# An antibody Fv against the molybdopterin synthase sulfur carrier subunit

The starting design is an antibody Fv that sits across a helix and the neighbouring loops of its target, a bacterial molybdopterin synthase sulfur carrier subunit.

Target sequence: MRVRLRFFAALRERMGARAERSVEPGTTVGALWRALVAERPELAATRVRFAVNETYVEPSHRLADGDEVAFFPPVSGGA

Starting design: VH: QVQLQESGPGLVAPSQSLSITCTVSGFSLTSAHINWVRQPPGKGLEWLGMIYKKGNKFYNSALKSRLSISKDNSKSQVFLKMNSLHTDDTARYYCARGDNDPMGYWGQGTTVTVSS VL: DIVLTQSPASLSASVGETVTITCRASGNIDSYLAWYQQKQGKSPQLLVYYAKLLADGVPSRFSGSGSGTQYSLKINSLQPDDFGSYYCQHMGPTIYTFGGGTKLEIK

Modelled complex:
Amino acid sequence: MRVRLRFFAALRERMGARAERSVEPGTTVGALWRALVAERPELAATRVRFAVNETYVEPSHRLADGDEVAFFPPVSGGA
Amino acid sequence: QVQLQESGPGLVAPSQSLSITCTVSGFSLTSAHINWVRQPPGKGLEWLGMIYKKGNKFYNSALKSRLSISKDNSKSQVFLKMNSLHTDDTARYYCARGDNDPMGYWGQGTTVTVSS
Amino acid sequence: DIVLTQSPASLSASVGETVTITCRASGNIDSYLAWYQQKQGKSPQLLVYYAKLLADGVPSRFSGSGSGTQYSLKINSLQPDDFGSYYCQHMGPTIYTFGGGTKLEIK
């Protein structure tokens, strides 16, 4: 099945704004992120939040064909 | 049905190399990741490393200078090699499959004793 | 690397009791935590991952909870088959790390 990827903030600079990817049926968004990090280990230090079709999801969320998956840094307080 | 089976040398001398084979069935190595974990007698679990479905490899930071993981997708085999063995490397060695889960399926393990 | 500290290191309990085992991480792990059970002489078995998701076939009397740096595994109504060792594990993006283990013994 295919999903569309969107990257925001610092991730956008590294990954580009958009991509497409084939995933196995039943893949969770967390497993997708781990696969991306395995291909680009410099991402390992980046904390991310996930949204699927504009709704925030947990890493355990299972993806469906045609989903749009967005990757953001988490909301943080100031230092 | 998913299965993993480890096969190793049993007894190995210090300073030599360890080679263990994990043979898998019920899934393709192109669709899942394989982890290696060891457990010294009476002690806890220690993760050694993993090989991702696409061949990327990651290792325990303290051991990575001595470890090598590889696989042969067509033979359904994953290989662990550890160089410069010490008696502290005596342990039961497991391979484990992950995908969405980190390590949902485990082999039975194979015991390796490092002794003169 | 993340260090996981499990407590207690061991405990004794009776069949039918409820117990809680804790796992504290040296830094925020964002619920990327798994729990394993290992019975004497057997391979580990996955119980929980993503802190609270039960693995297939795991009874609902097991539950995981926590966030940030503090995580727990709760076992309701202990059965004879539940005695053994329990390990937490950080599901790092490239590196996995185990806690030191908790041995659960029959009282």
């Amino acid at each position: 099945m295919r999903v569309r990827l969107r990257f925001f903030a610092a991730l956008r600079e590294r990954m580009g704004a958009r991509a497409e990817r084939s995933v196995e049926p039943g893949t969770t968004v967390g497993a997708l992120w781990r696969a991306l990090v395995a291909e680009r280990p410099e991402l390992a230090a980046t904390r991310v939040r996930f949204a699927v079709n504009e709704t925030y999801v947990e890493p355990s969320h299972r993806l469906a064909d045609g989903d749009e998956v967005a990757f953001f840094p988490p909301v943080s307080g100031g230092a | 049905q998913v299965q993993l089976q480890e096969s190793g040398p049993g007894l190995v001398a210090p300073s030599q190399s360890l080679s263990i084979t994990c043979t898998v069935s019920g899934f393709s190595l192109t669709s899942a990741h394989i982890n290696w974990v060891r457990q010294p007698p009476g002690k806890g679990l220690e993760w050694l490393g993993m090989i991702y479905k696409k061949g990327n490899k990651f290792y325990n930071s303290a051991l990575k200078s001595r470890l090598s993981i590889s696989k042969d997708n067509s033979k359904s085999q994953v290989f662990l090699k550890m160089n410069s063995l010490h008696t502290d490397d005596t342990a039961r060695y497991y391979c484990a499959r992950g995908d969405n889960d980190p390590m949902g399926y485990w082999g039975q393990g194979t015991t390796v004793t490092v002794s003169s | 690397d993340i260090v996981l500290t499990q407590s207690p290191a061991s405990l004794s309990a009776s069949v039918g009791e409820t117990v809680t085992i804790t796992c504290r991480a040296s830094g925020n792990i964002d619920s990327y935590l798994a729990w394993y059970q290992q019975k004497q002489g057997k391979s580990p078995q996955l119980l929980v991952y993503y802190a609270k998701l039960l693995a297939d076939g795991v009874p609902s009397r097991f539950s995981g909870s926590g966030s940030g740096t503090q995580y727990s595994l709760k076992i309701n109504s202990l059965q004879p088959d539940d005695f053994g060792s329990y390990y937490c594990q950080h599901m790092g993006p490239t590196i996995y790390t185990f806690g030191g283990g908790t041995k659960l013994e029959i009282k």

All structures and binding outcomes here come from computation, not measurement. Numbering is sequential along each chain. Binder residues carry the label VH or VL, and unlabelled residues belong to the target.

VH Tyr52, VH Asn56 and VH Phe58 gather around Ala38 on the target helix, while VL Pro93 meets Val37 and Ala44. CDR-H3 hydrogen-bonds to Arg34 and to the loop from Gly26 to Thr28. VL Tyr32 and VL Tyr50 rest against Pro59, and salt bridges join VH Lys54 to Glu39 and VL Asp30 to Arg47. Each new design is compared with the reference, the best design so far.

## CDR-H2, CDR-H3 and CDR-L3 along the target helix

VH Phe58 lies against Ala38 and Pro41. If you tried VH Phe58 to Ser, what outcome for binding would you anticipate?

Prediction: A large decline. Serine makes no lasting contact with the target, probably because it is too short and polar to cover this nonpolar patch.

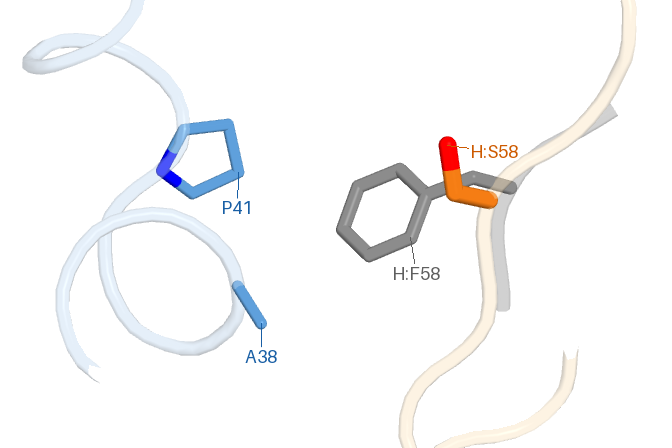
VH Phe58 to Ser beside Ala38 and Pro41, with the old side chain gray, the new one orange and target residues blue. In every panel, a dashed line is a polar contact in that particular model; only those that persist from model to model count as bonds in the text.

VH Asp99 hydrogen-bonds to Arg34 through its backbone. What's the binding outcome of VH Asp99 to Gly?

Prediction: An improvement, and this design becomes the reference. Glycine gives up that bond and only grazes Ala31, so the contacts do not explain the gain. Extra flexibility may help CDR-H3 settle.

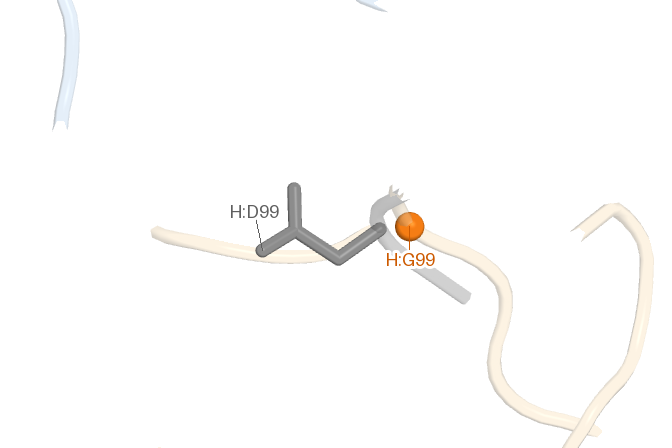
VH Asp99 to Gly, with no target residue near enough to be drawn.

VL Pro93 now rests on Ala44. Is the interaction likely to be reinforced by VL Pro93 to Ser?

Prediction: No, likely undermined severely. The Fv can no longer be placed reliably on the target. Serine may supply too little nonpolar surface for this spot.

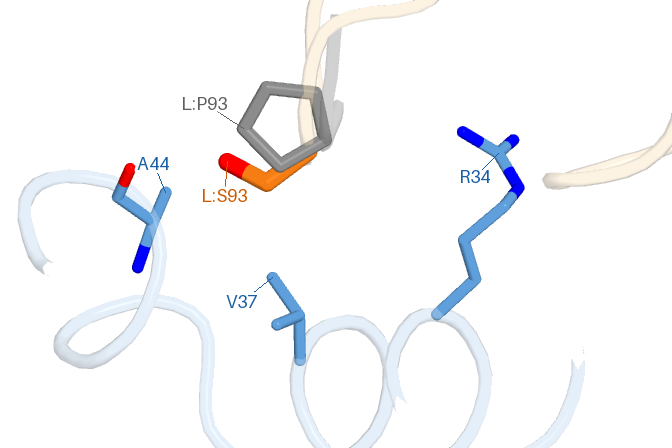
VL Pro93 to Ser, laid onto the earlier design's pose, with Arg34, Val37 and Ala44.

VL Tyr96 just brushes Arg34. Is the VL Tyr96 to Gln design predicted to strengthen or weaken binding?

Prediction: Neither; binding stays about the same, and the reference is unchanged. Glutamine has no steady partner. Elsewhere, VH Tyr52 gains packing and a hydrogen bond with Glu39, and VL Tyr50 bonds to Thr28. Either the old contact matters little or these offset its loss.

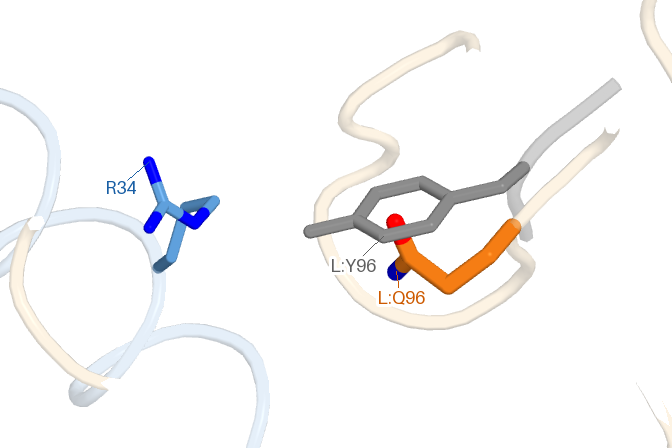
VL Tyr96 to Gln, shown with Arg34.

Suppose you tried VL Pro93 to Phe, replacing the ring that touches Ala44. What would you expect for binding?

Prediction: An improvement, which joins VH Gly99 in the reference. Phenylalanine keeps Ala44 and also reaches Trp33, Arg34 and Val37, while VH Asn56 gains packing against Ala38. The larger ring plausibly fills a mostly hydrophobic surface that proline only partly covers and serine cannot.

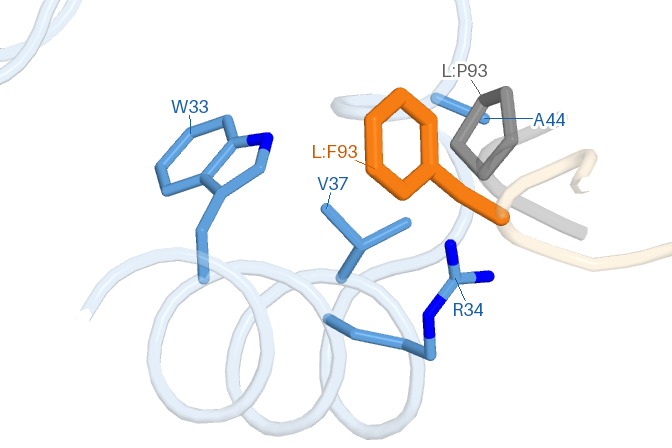
VL Pro93 to Phe among Trp33, Arg34, Val37 and Ala44.

The backbone of VL Gly92 hydrogen-bonds to Arg34. What does VL Gly92 to Ile do to binding?

Prediction: A large reduction. Isoleucine loses the bond and only skims Arg47. VL Met91 also loses its backbone bond to Arg34, and VL Phe93 leaves Trp33 and Arg34. New contacts elsewhere do not compensate. A branched side chain probably distorts a loop shape that depends on glycine.

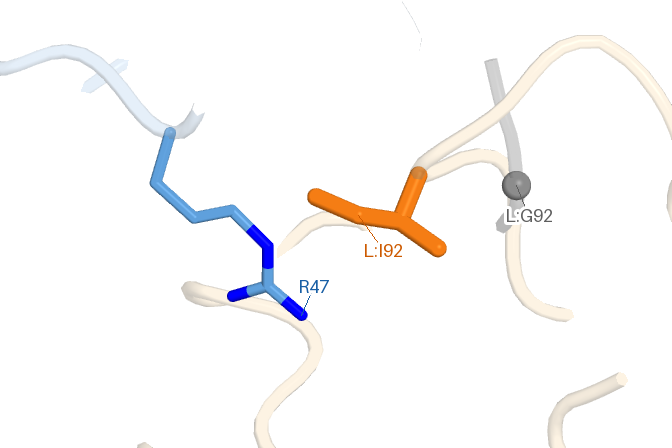
VL Gly92 to Ile, shown with Arg47.

## The polar VH contacts and VL Tyr32

VH Lys54 forms a salt bridge with Glu39 but sits near the positive Arg21. Is VH Lys54 to Thr likely to reinforce the interaction?

Prediction: No, likely left about as it is, so the reference keeps lysine. Threonine holds no stable contact. Losing an attraction and a repulsion together may roughly cancel out.

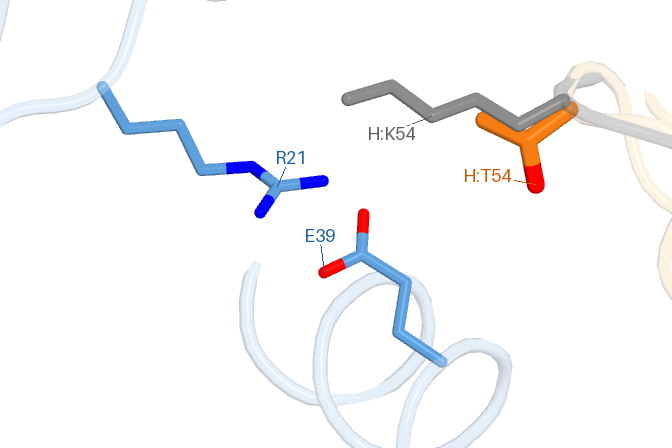
VH Lys54 to Thr, with Arg21 and Glu39.

VH Asn100 hydrogen-bonds to the backbone of Gly26 and Thr28 and to the Thr28 side chain, while lying against Thr27 and Thr28. Is VH Asn100 to Asp predicted to strengthen or weaken binding?

Prediction: It weakens binding greatly. Aspartate touches Ala31 instead, VL Tyr50 gains contacts with Gly30 and Ala31, and VH Asn56 lets go of Ala38. Unlike an amide, a carboxylate cannot donate hydrogen bonds to backbone carbonyls, which likely releases the target loop.

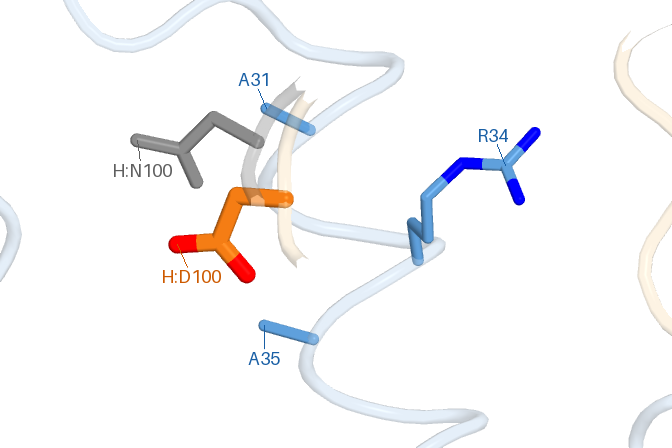
VH Asn100 to Asp, with the old binder laid onto the new pose near Ala31, Arg34 and Ala35.

VL Tyr32 leans on Pro59. If you tried VL Tyr32 to Arg, how would you expect binding to respond?

Prediction: A steep decline, with no dependable bound arrangement. Aromatic rings pair well with proline, whereas arginine probably fits less neatly and brings positive charge toward a surface already bearing Arg34 and Arg47.

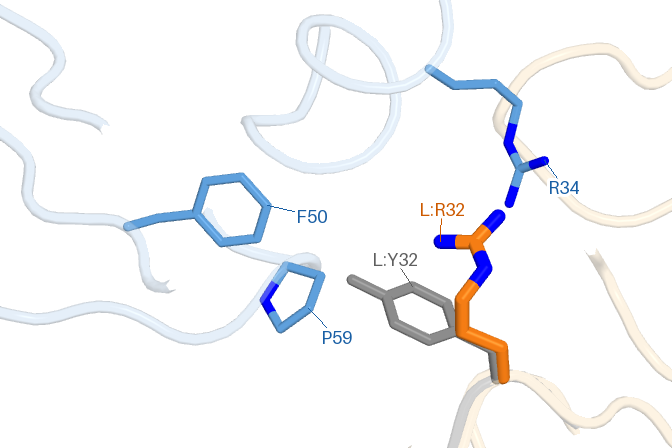
VL Tyr32 to Arg, laid onto the earlier design's pose, with Arg34, Phe50 and Pro59.

VH Asn56 sits against Ala38 and hydrogen-bonds to its backbone. What's the binding outcome of VH Asn56 to Lys?

Prediction: A large reduction. Lysine meets Pro41 instead, VH Phe58 loses Ala38, and VH Asn100 loses its bonds to the target backbone. New contacts around Gly30 and Ala31 suggest that the Fv shifts once the short amide stops anchoring it.

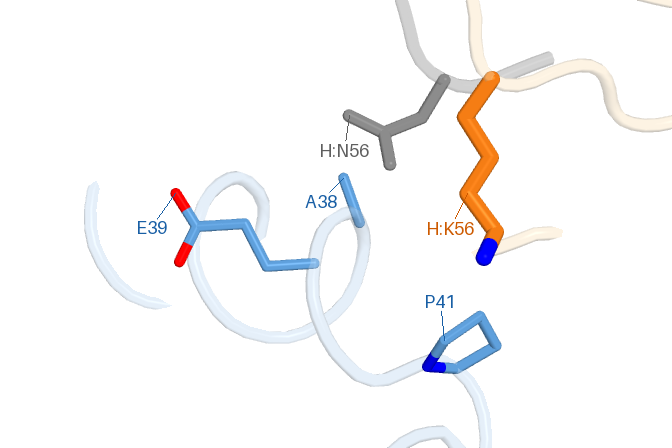
VH Asn56 to Lys near Ala38, Glu39 and Pro41.

## The VL loops facing Arg34, Arg47 and Pro59

VL Gly92 offers its backbone to Arg34. Is the interaction likely to be reinforced by VL Gly92 to Asp?

Prediction: No, likely undermined badly. No convincing placement on the target emerges, despite the positive charges nearby. Taken with isoleucine, this suggests that glycine's small size or backbone freedom matters more here than charge.

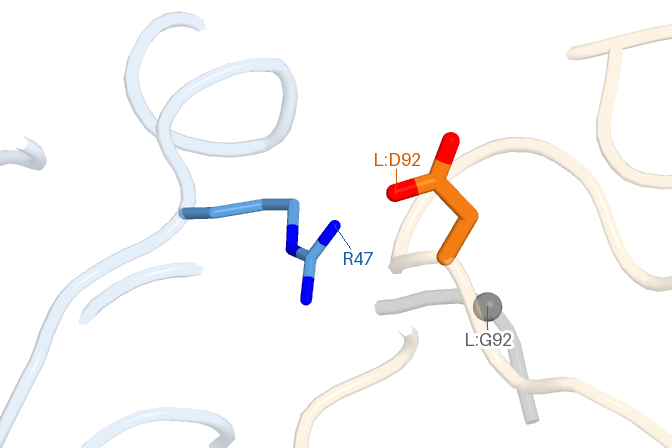
VL Gly92 to Asp, shown with Arg47.

VL Asp30 lies against Arg47 and forms a salt bridge with it. Should VL Asp30 to Trp strengthen or weaken binding?

Prediction: It weakens binding sharply. Tryptophan still touches Arg47, but without the charge pairing. VL gains contacts at Gly30, Ala31 and Ser60, while VH loses some at Gly26, Thr27 and Ala38. The salt bridge may help orient the whole Fv.

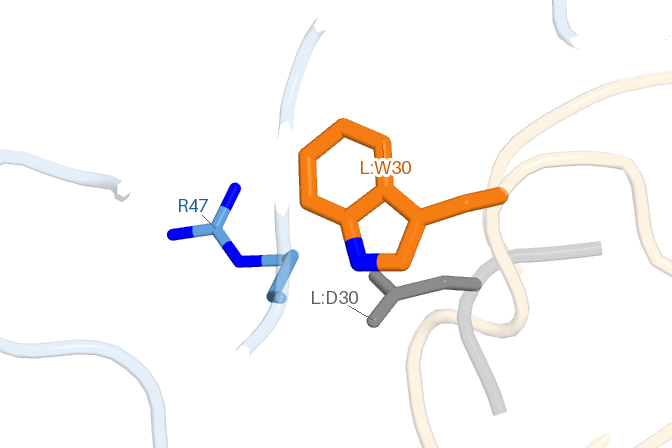
VL Asp30 to Trp beside Arg47.

VL Tyr50 covers Pro59 and Ser60. What would you anticipate for binding if you tried VL Tyr50 to Trp?

Prediction: A large decline. Tryptophan keeps those partners and adds Gly30 and Arg34, and VL Tyr96 engages Arg34, though VH Asn56 loses its packing with Ala38. The contacts do not readily explain the drop; the bulkier ring may strain the fit.

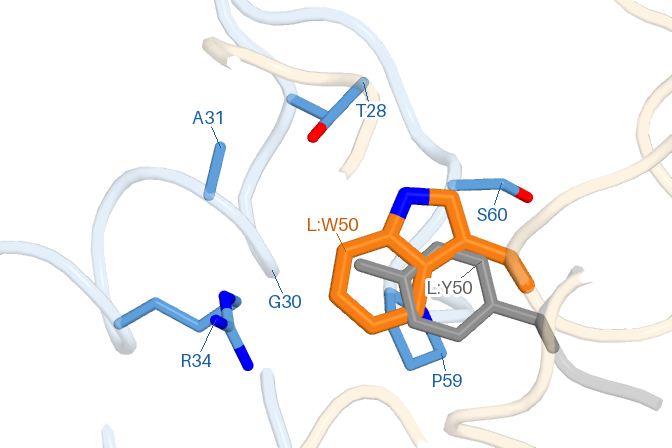
VL Tyr50 to Trp, with Gly30, Arg34, Pro59 and Ser60 among its neighbours.

## The target loops and CDR-H1

VH Asn100 holds the loop from Gly26 to Thr28 through hydrogen bonds and packing. How does binding fare with VH Asn100 to Ile?

Prediction: A large reduction. Isoleucine lies against Gly26 and Thr27 but makes no hydrogen bonds. VH Asn56 and VH Phe58 lose packing with Ala38, while VL Tyr50 picks up Gly30 and Ala31. As with aspartate, the missing amide is the likely cause.

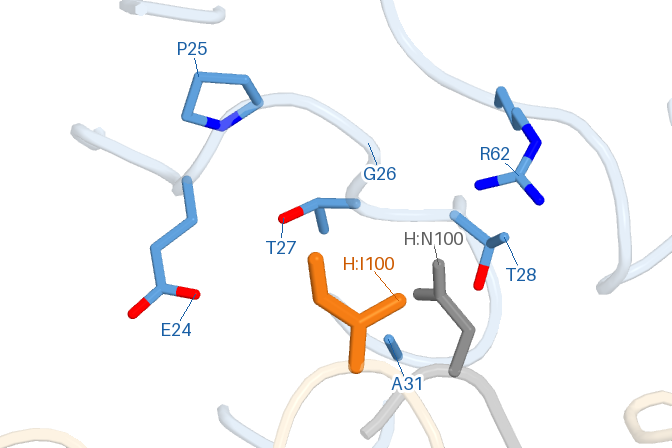
VH Asn100 to Ile beside the stretch from Glu24 to Thr28, with Ala31 and Arg62.

The ring of VL Tyr50 rests on Pro59 and Ser60. Is VL Tyr50 to Ala likely to reinforce the interaction?

Prediction: No, likely undermined severely, leaving the Fv's position uncertain. A methyl group probably cannot span the gap. With tryptophan also faring poorly, the site seems to suit something of tyrosine's size and shape.

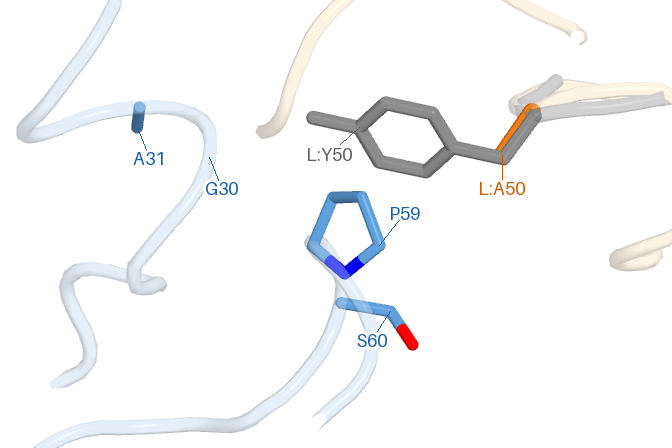
VL Tyr50 to Ala, laid onto the earlier design's pose, with Gly30, Ala31, Pro59 and Ser60.

VL Asp30 pairs with Arg47. Is the VL Asp30 to Arg design predicted to bind more strongly or more weakly?

Prediction: Far more weakly, and no reliable complex emerges. Reversing the charge presumably turns attraction into repulsion. Both mutations here remove the acid, which points to the value of the salt bridge.

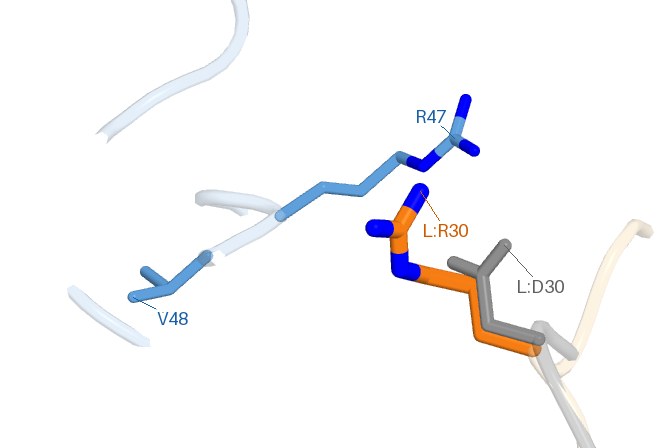
VL Asp30 to Arg, laid onto the earlier design's pose, with Arg47 and Val48.

VH His33 makes only glancing contact with Arg34. If you tried VH His33 to Tyr, what binding outcome would you anticipate?

Prediction: An improvement, and this design becomes the reference. Tyrosine likewise only brushes Arg34, and VH Asn100 loses its packing with Thr27, so the contacts leave the gain unexplained.

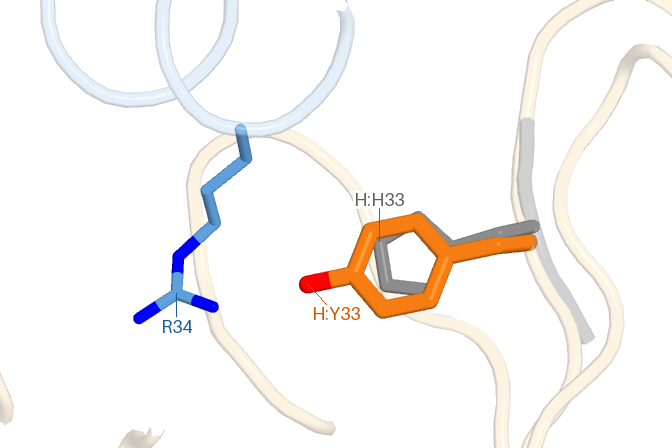
VH His33 to Tyr, shown with Arg34.

## The whole interface

The best design overall carries VH His33 to Tyr, VH Asp99 to Gly and VL Pro93 to Phe. It is predicted to bind far better than the starting design, and its interface is modelled with confidence.

Final design: VH: QVQLQESGPGLVAPSQSLSITCTVSGFSLTSAYINWVRQPPGKGLEWLGMIYKKGNKFYNSALKSRLSISKDNSKSQVFLKMNSLHTDDTARYYCARGGNDPMGYWGQGTTVTVSS VL: DIVLTQSPASLSASVGETVTITCRASGNIDSYLAWYQQKQGKSPQLLVYYAKLLADGVPSRFSGSGSGTQYSLKINSLQPDDFGSYYCQHMGFTIYTFGGGTKLEIK

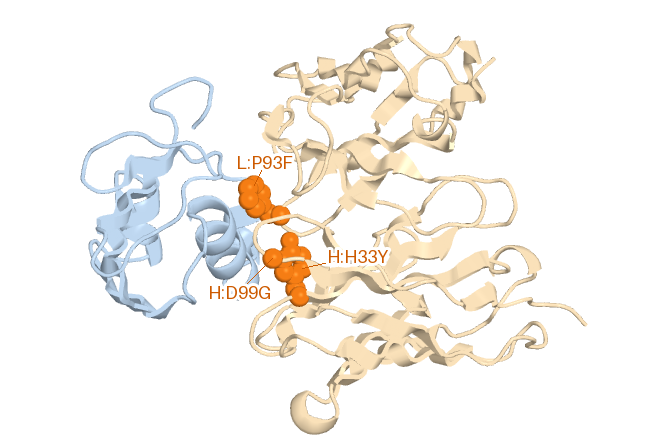
The final complex, with the target pale blue, the binder pale orange and the side chains that differ from the start as orange spheres.

What does this target want from a binder? Along the helix, the predictions favor aromatic cover: VL Phe93 over Trp33, Arg34, Val37 and Ala44, and VH Phe58 over Ala38 and Pro41. VH Tyr52 also lies on the helix, though no mutation tests it. Glycine is preferred at VL 92, where its backbone and that of VL Met91 hydrogen-bond to Arg34. VH Gly99 and VH Tyr33 are favored too, for reasons their contacts do not reveal.

Where the target exposes its backbone, the predictions favor short neutral amides, with VH Asn56 at Ala38 and VH Asn100 at Gly26 and Thr28. They also favor an acid at VL 30 opposite Arg47, and tyrosines at VL 32 and VL 50 near Pro59. VH 54 and VL 96 each tolerate the one mutation tried.

The predictions argue against serine at VH 58 or VL 93, adding a side chain at VL 92, arginine at VL 32, and giving up either asparagine or the acid at VL 30. Extra bulk needs a suitable site: phenylalanine improves predicted binding at VL 93, while tryptophan at VL 50 touches more of the target yet is predicted to bind far worse.